User: The target is a UBC core domain-containing protein from Coemansia.

Target sequence: MAAALRTKRLLRELRQLKKTPSAHIALDATDSIDRWTVRLRGVKGTLYADEEFTLAFDFPATYPHEAPTVVFVGAVPVHPHIYSNGHICLSILYKYWCPVLTVDAICQSVLSMLSSCEKKSEPHH

Starting minibinder: MKKKLKKKYRKLFRKILKKIKKKYGDSKPVKEFIRFYKEQKKFENKRGLIFIVKLFGSILKFLE

Co-folded model of the target and the binder:
């Protein structure tokens, strides 16, 4: 029963993503409903212009009540809030998750974070 | 142009907030969305304003 509701939500999000194509956000593959790969293209005029990155989304059984796990795979952008292992320090993925946030909204937030970067550096602990 | 974009996302915020309150009442999801809005507002004078508008537009369309 919970899996059917999660699947219905994810299918709705998939339809929304395909309906509104973007030069900067493209669904790359869905190996299963549980795991999505989304390609991001850096915005012109930013430090990441014409760079391509891949996000992997893993959806918990309780999605959308809990956030998906979202990491960069393959090439990882050098950014103060992105670790070299691909983990992303972005509050909406953890502390401030809200069920109305979608895969598209997460991708827009990641692009916003990349686009506002003024200096490429590693996170500092 | 910047002033028009600020007006647009504030209008979108109010519409989204109304829909969240209707669906969840005055509860944790409402508080988290208000706080999310405040985080995004930090970028309104920097790059990314168009992405903030797109983000809120995407959320509203999904909630319709």

Expert: All structures and binding changes discussed here are computational predictions, not experimental observations.

User: Binder Phe36, in helix 2, rests against target Ile92 and Leu101, and Leu55, in helix 3, against target Ala105. Does F36I/L55D leave binding unchanged?

Expert: No, predicted binding goes down, and the design cannot be placed reliably on the target. Shrinking one hydrophobic contact and putting a charge in another could each be costly. The starting design remains the running best.

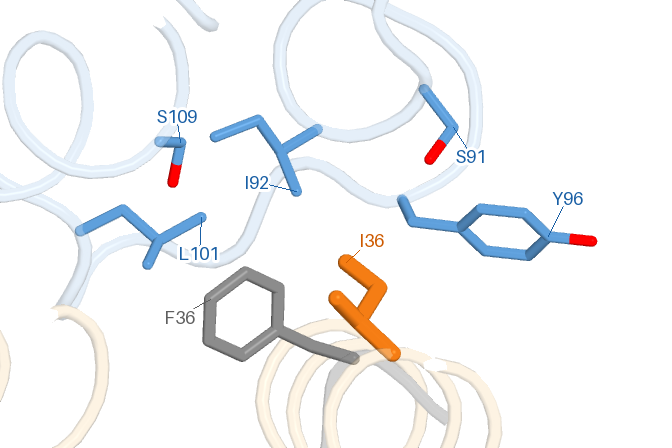
F36I overlaid on the starting pose near target Ile92 and Leu101, with the old side chain gray, the new one orange and target residues blue. Throughout, dashed lines are the polar contacts of just the one model drawn; the discussion ignores those that don't recur across predictions.

User: Binder Ser58, in helix 3, hydrogen-bonds to target Asp104 and, through its backbone, to Gln16. Does S58D disrupt the association?

Expert: Yes, association is predicted to weaken, so the substitution is dropped. No dependable pose emerges. Aspartate probably fits poorly because it replaces a hydrogen-bond donor with a negative charge beside the target's own Asp104.

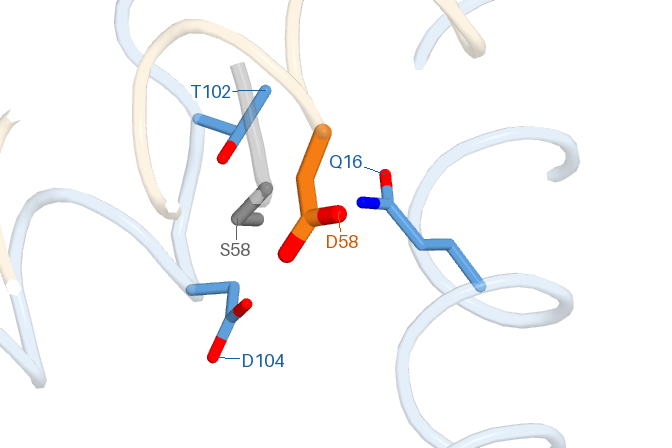
S58D overlaid on the starting pose near target Gln16, Thr102 and Asp104.

User: I only have budget for designs that improve binding. Does F43H/S58T qualify? Binder Phe43, in helix 2, has no lasting target contact, while Ser58 has those two hydrogen bonds.

Expert: It doesn't; computed binding goes down, and the pose is uncertain. Threonine keeps a hydroxyl, but its extra methyl may crowd the site. His43 could also be responsible, and neither is kept.

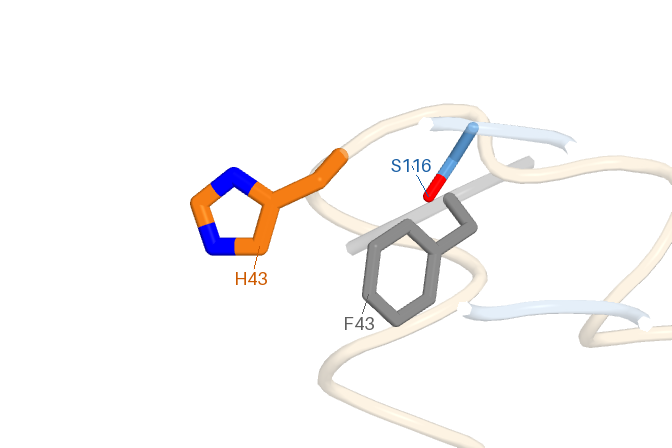
F43H overlaid on the starting pose near target Ser116.

User: Is the binder improved by P29Y/F36E? Its Pro29, in helix 2, grazes target Cys98, and Phe36 lies against target Ile92 and Leu101.

Expert: It appears not; predicted binding worsens, with no trustworthy pose, so the running best stands. A carboxylate is a poor match for that hydrophobic patch, though Tyr29 may contribute to the loss.

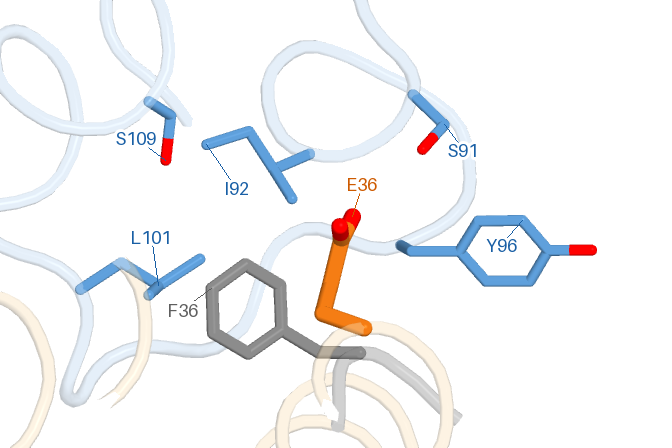
F36E overlaid on the starting pose near target Ile92, Tyr96 and Leu101.

User: In binder helix 2, Phe33 contacts target Cys98 and Val100, and Arg35 leans on target Tyr96. What would you expect F33I/R35V to do to binding?

Expert: Probably little; the prediction is about level, and the pair is not adopted. Ile33 only brushes the same partners, while Val35 still meets Tyr96, suggesting that this contact does not require a positive charge.

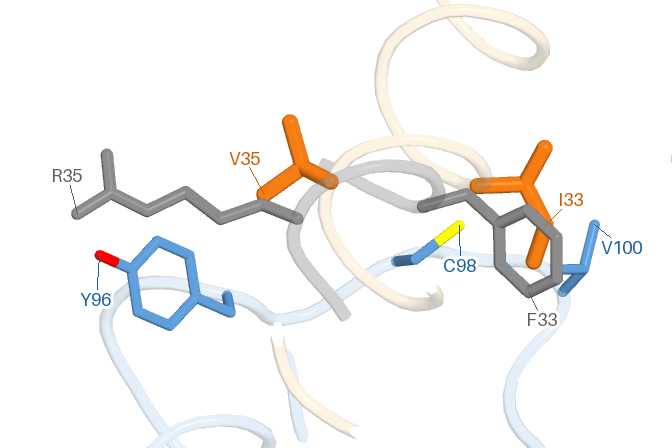
F33I and R35V beside target Tyr96, Cys98 and Val100.

User: Binder Leu55 sits against target Ala105. If L55A were made, would binding suffer?

Expert: No, predicted binding improves greatly, making this the running best. Ala55 contacts target Ala105 and Gln108. Binder Pro29 also gains contact with target Pro99, and binder Ile52 with target Ser112. The smaller side chain probably lets helix 3 settle closer. Aspartate is also smaller than leucine, but brings a charge.

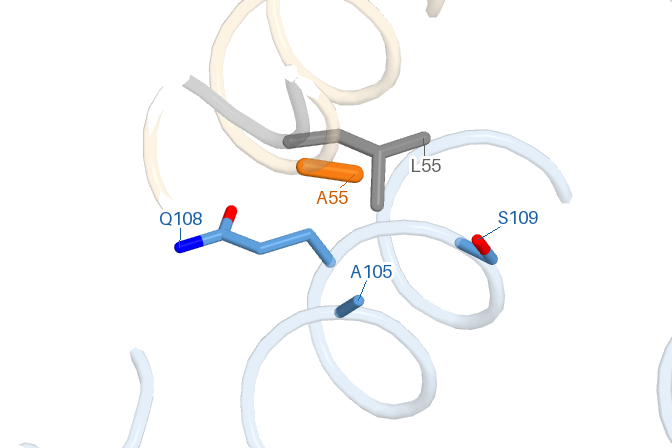
L55A beside target Ala105, Gln108 and Ser109.

User: Binder Tyr24, in helix 1, skims target Pro99 and Val100. Phe62, in helix 3, nestles among target Arg9, Arg12, Glu13, Gln16 and Thr102, with a backbone hydrogen bond to Arg12. Does Y24W/F62R leave binding unchanged?

Expert: No, predicted binding falls sharply and no reliable pose is found, so both are discarded. Arg62 would remove a broad ring and put positive charge near two target arginines. The bulkier Trp24 may add to the problem.

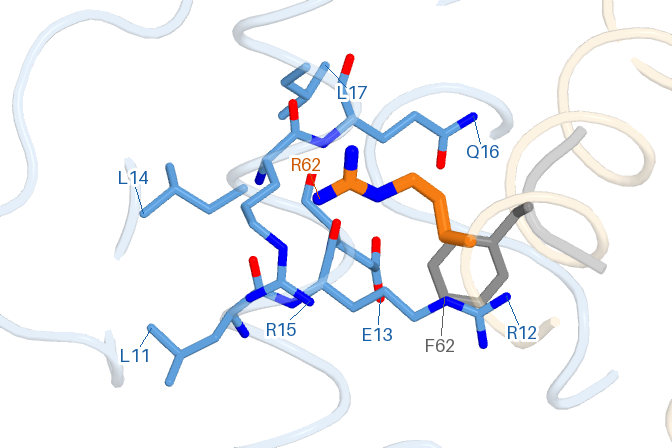
F62R overlaid on the earlier pose near target Arg12, Glu13 and Gln16.

User: Binder Glu32, in helix 2, lightly touches target Lys95, Tyr96 and Trp97, and Arg35 rests on Tyr96. Does E32L/R35L disrupt the association?

Expert: Yes, severely in the prediction, so the running best stays. Leu32 meets target Cys98, Leu35 keeps Tyr96, and binder Glu39 gains a hydrogen bond to target Ser91. However, binder Ile20 and Phe33 lose target Val100, and Pro29 loses target Pro99. The leucines may shift the binder off this loop.

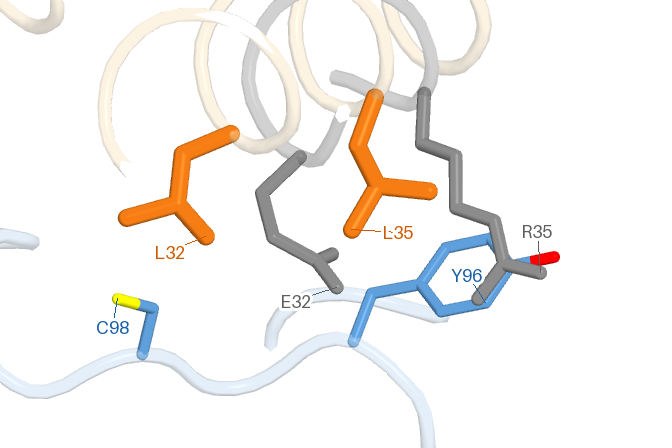
E32L and R35L beside target Tyr96 and Cys98, with the old binder overlaid on the new pose.

User: Does R35H/E44T earn a place in my budget? Binder Arg35 contacts target Tyr96, while Glu44, in a loop, has no consistent partner.

Expert: It does; predicted binding goes up, and this becomes the running best. His35 keeps Tyr96, and Thr44 grazes target Ser112 and Ser116. Binder Asn45 gains hydrogen bonds to Ser116, and Glu39 trades Tyr96 for target Ser91, though Phe33 loses target Val100. Better seating of the binder's loop may explain the gain, but neither substitution can be credited alone.

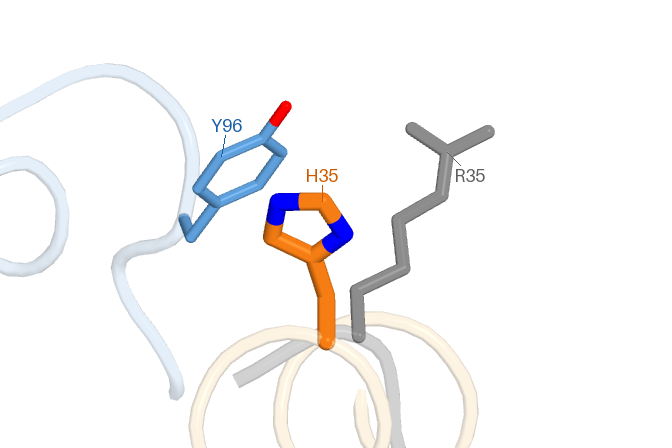
R35H beside target Tyr96.

User: Binder Pro29 meets target Pro99, and Phe51, in helix 3, sits among target His24, Val43, Leu111 and Ser112. Is P29E/F51D an improvement?

Expert: It appears not; computed binding is far worse, and the pair is rejected. Glu29 just reaches target His65, and Asp51 retains only Ser112. Binder Glu39, Ile52 and Glu64 also lose contacts. Replacing the ring in a largely hydrophobic pocket with a short, charged group is a likely cause, though Glu29 may share the blame.

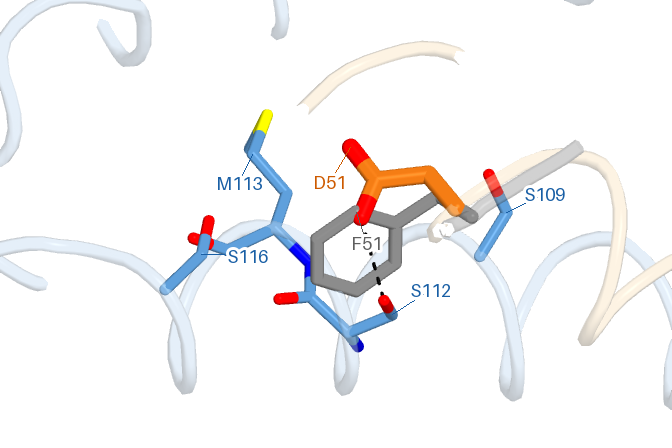
F51D near target Ser109, Ser112, Met113 and Ser116, with the old binder overlaid on the new pose.

User: Binder Glu32 now lies against target Trp97. What should E32N do to binding strength?

Expert: Probably strengthen it; the prediction improves, giving a new running best. Asn32 contacts target Tyr96 and Trp97 and hydrogen-bonds to the Trp97 backbone. Binder Phe33 gains target Cys98, although Ile52 loses target Ser112 and Glu64 loses its bond to target Arg12. The short amide seems suited to the exposed backbone, since it can donate a hydrogen bond, unlike glutamate or leucine.

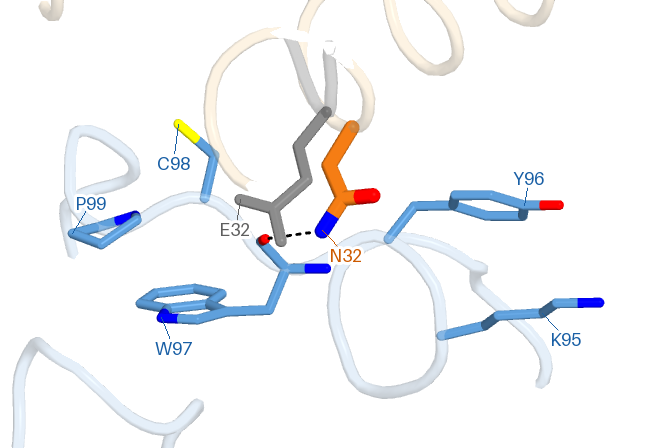
E32N beside the target loop from Lys95 to Pro99.

User: Binder Gly48, in helix 3, makes a backbone hydrogen bond to target Ser112, and Phe62 occupies the site by target Arg9 and Arg12. Would binding suffer with G48W/F62H?

Expert: Yes, it is predicted to suffer, so neither is retained. Trp48 reaches target Val43, Thr46, Ser115 and Ser116, but binder Asn45 and Arg47 lose hydrogen bonds to target Ser116 and Gly45. His62 bonds to Arg9 yet gives up target Glu13 and Gln16. The new contacts apparently fail to offset a displaced loop or a smaller ring.

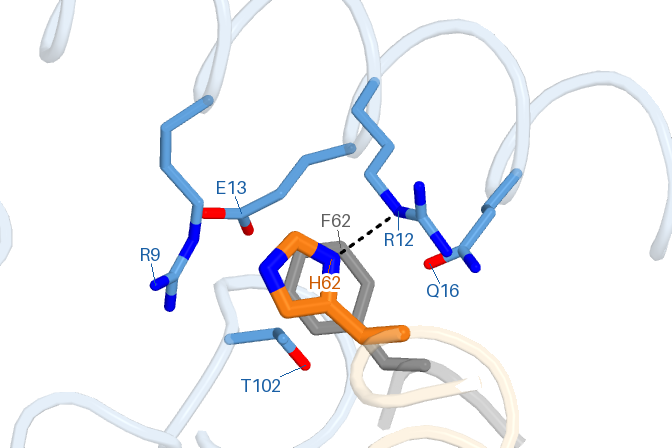
F62H among target Arg9, Arg12, Glu13, Gln16 and Thr102.

User: Binder Gln40, in helix 2, brushes target Leu90 and Ser112. Does Q40L leave binding unchanged?

Expert: Yes, essentially unchanged in the prediction, so Gln40 stays. Leu40 only skims target Leu90 and Ser109, probably too lightly for its hydrophobicity to matter. Binder His35 and Glu39 gain hydrogen bonds to target Ser91, while Ile52 loses Ser109.

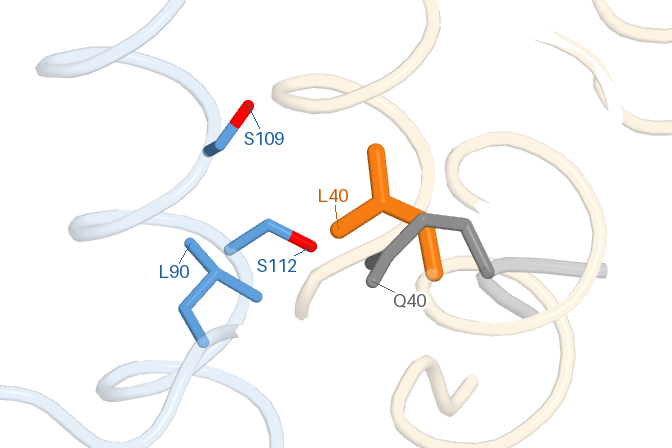
Q40L near target Leu90, Ser109 and Ser112.

User: Binder Ser58 bonds to target Gln16 and Asp104, and the terminal Glu64 grazes target Arg12. Does S58P/E64P disrupt the association?

Expert: Yes, the predicted loss is large, and both are dropped. Pro58 keeps the backbone bond to Gln16 but loses Asp104, Pro64 has no stable contact, and binder Lys54 leaves target Gln108. Proline lacks a hydroxyl and may distort helix 3, although its effect is not separated from that of Pro64.

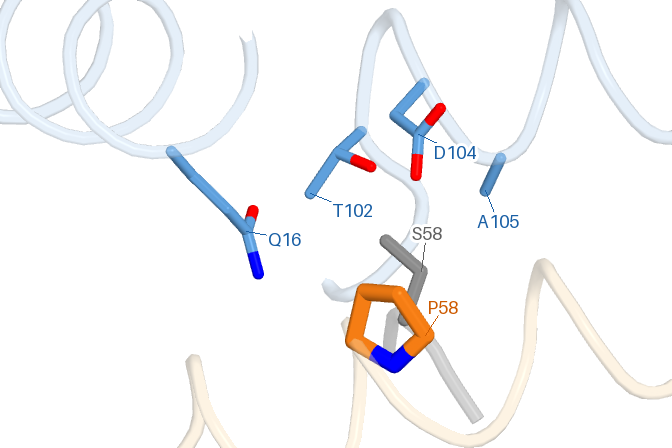
S58P near target Gln16, Thr102, Asp104 and Ala105.

User: Binder loop residue Arg47 touches target Gly45 and hydrogen-bonds to its backbone. Is R47K worth my budget?

Expert: It isn't; predicted binding is flat, so Arg47 stays. Lys47 preserves both interactions and adds target Ser115, while binder Phe36 loses target Leu101. Either long, positive side chain seems able to serve here.

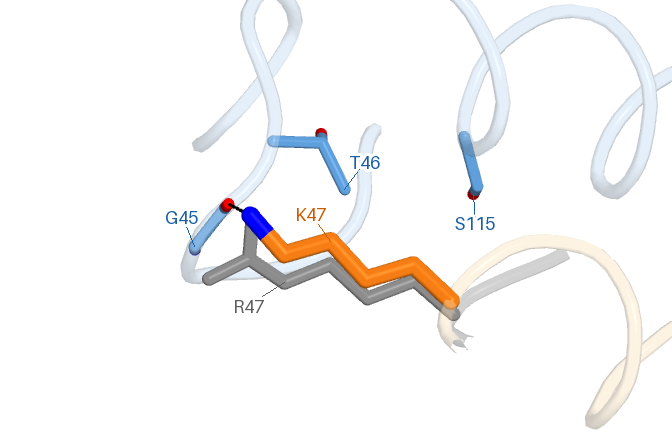
R47K near target Gly45, Thr46 and Ser115.

User: Binder Lys54, in helix 3, lies along target Gln108. Is the binder improved by K54R?

Expert: It appears not; predicted binding hardly changes, and Lys54 is kept. Arg54 makes the same contact, so its larger charged group seems to find nothing extra.

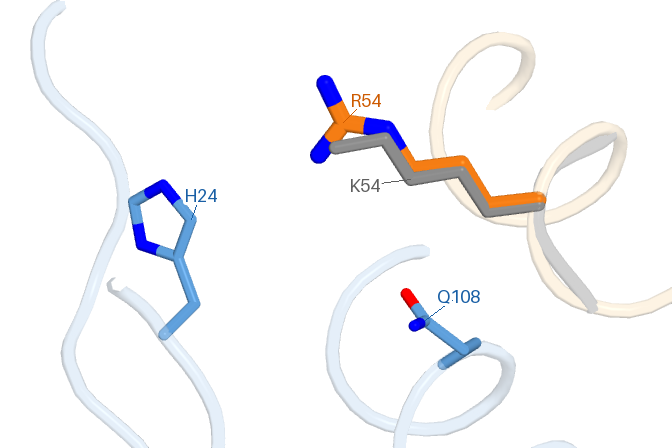
K54R near target His24 and Gln108.

User: Binder Pro29 rests against target Pro99. What effect would you expect from P29Q?

Expert: Probably none; computed binding is similar, and the running best holds. Gln29 touches target Cys98 and Pro99, while binder Phe33 loses Cys98. Binder His35, Phe43 and Thr44 gain contacts without an evident payoff. Proline thus seems dispensable here.

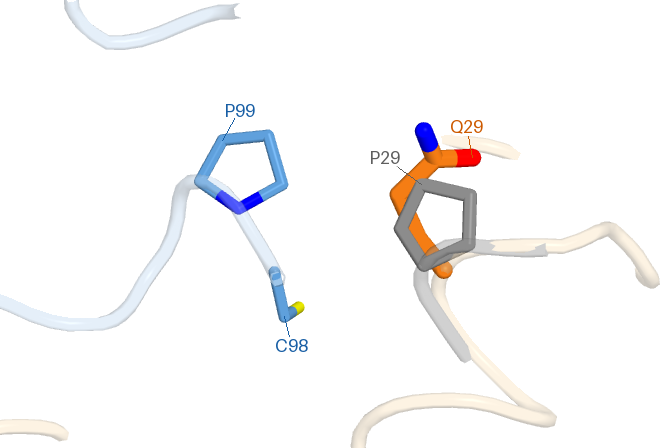
P29Q beside target Cys98 and Pro99.

User: Binder Val30, in helix 2, has no persistent target contact, and Phe51 sits among target His24, Val43, Leu111 and Ser112. Would V30T/F51Y hurt binding?

Expert: No, binding is predicted to improve, and this becomes the running best. Thr30 stays off the target, and Tyr51 keeps the same partners, consistent with a pocket that suits an aromatic ring. Binder Asn45 gains a hydrogen bond to target Glu118, while Arg47 loses packing against target Gly45. These contacts do not clearly explain the gain or assign it to either substitution.

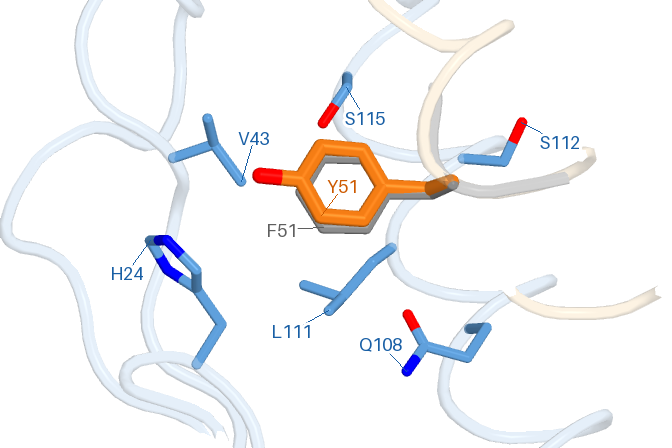
F51Y among target His24, Val43, Gln108, Leu111, Ser112 and Ser115.

User: Which design is best overall?

Expert: That last one, carrying V30T/E32N/R35H/E44T/F51Y/L55A. It is predicted to bind far better than the start, with a confidently modelled interface.

Final sequence: MKKKLKKKYRKLFRKILKKIKKKYGDSKPTKNFIHFYKEQKKFTNKRGLIYIVKAFGSILKFLE

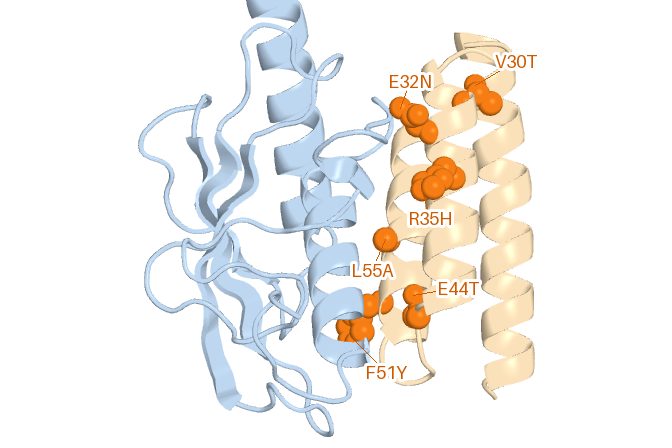
The final complex, with the target pale blue, the binder pale orange and side chains that differ from the start as orange spheres.

User: What does this target want from a binder?

Expert: The predictions favor aromatic rings at three binder positions: Phe36 against target Ile92 and Leu101, Tyr51 or Phe51 by target Val43 and Leu111, and Phe62 by target Arg9 and Arg12. The evidence for these comes from paired substitutions.

The clearest single gains come from a small Ala55 facing target Ala105 and a neutral, polar Asn32 bonding to the target's Trp97 backbone. Serine is favored at binder position 58, beside target Asp104. His35 and Thr44 help as a pair, with binder Asn45 bonding to target Ser116, while positions 29, 40, 47 and 54 tolerate some change.

The predictions argue against acid at binder position 58 and bulk at 55. Less directly, they disfavor charge at 36, 51, 55 or 62, leucines at both 32 and 35, tryptophan at 48, and proline within helix 3.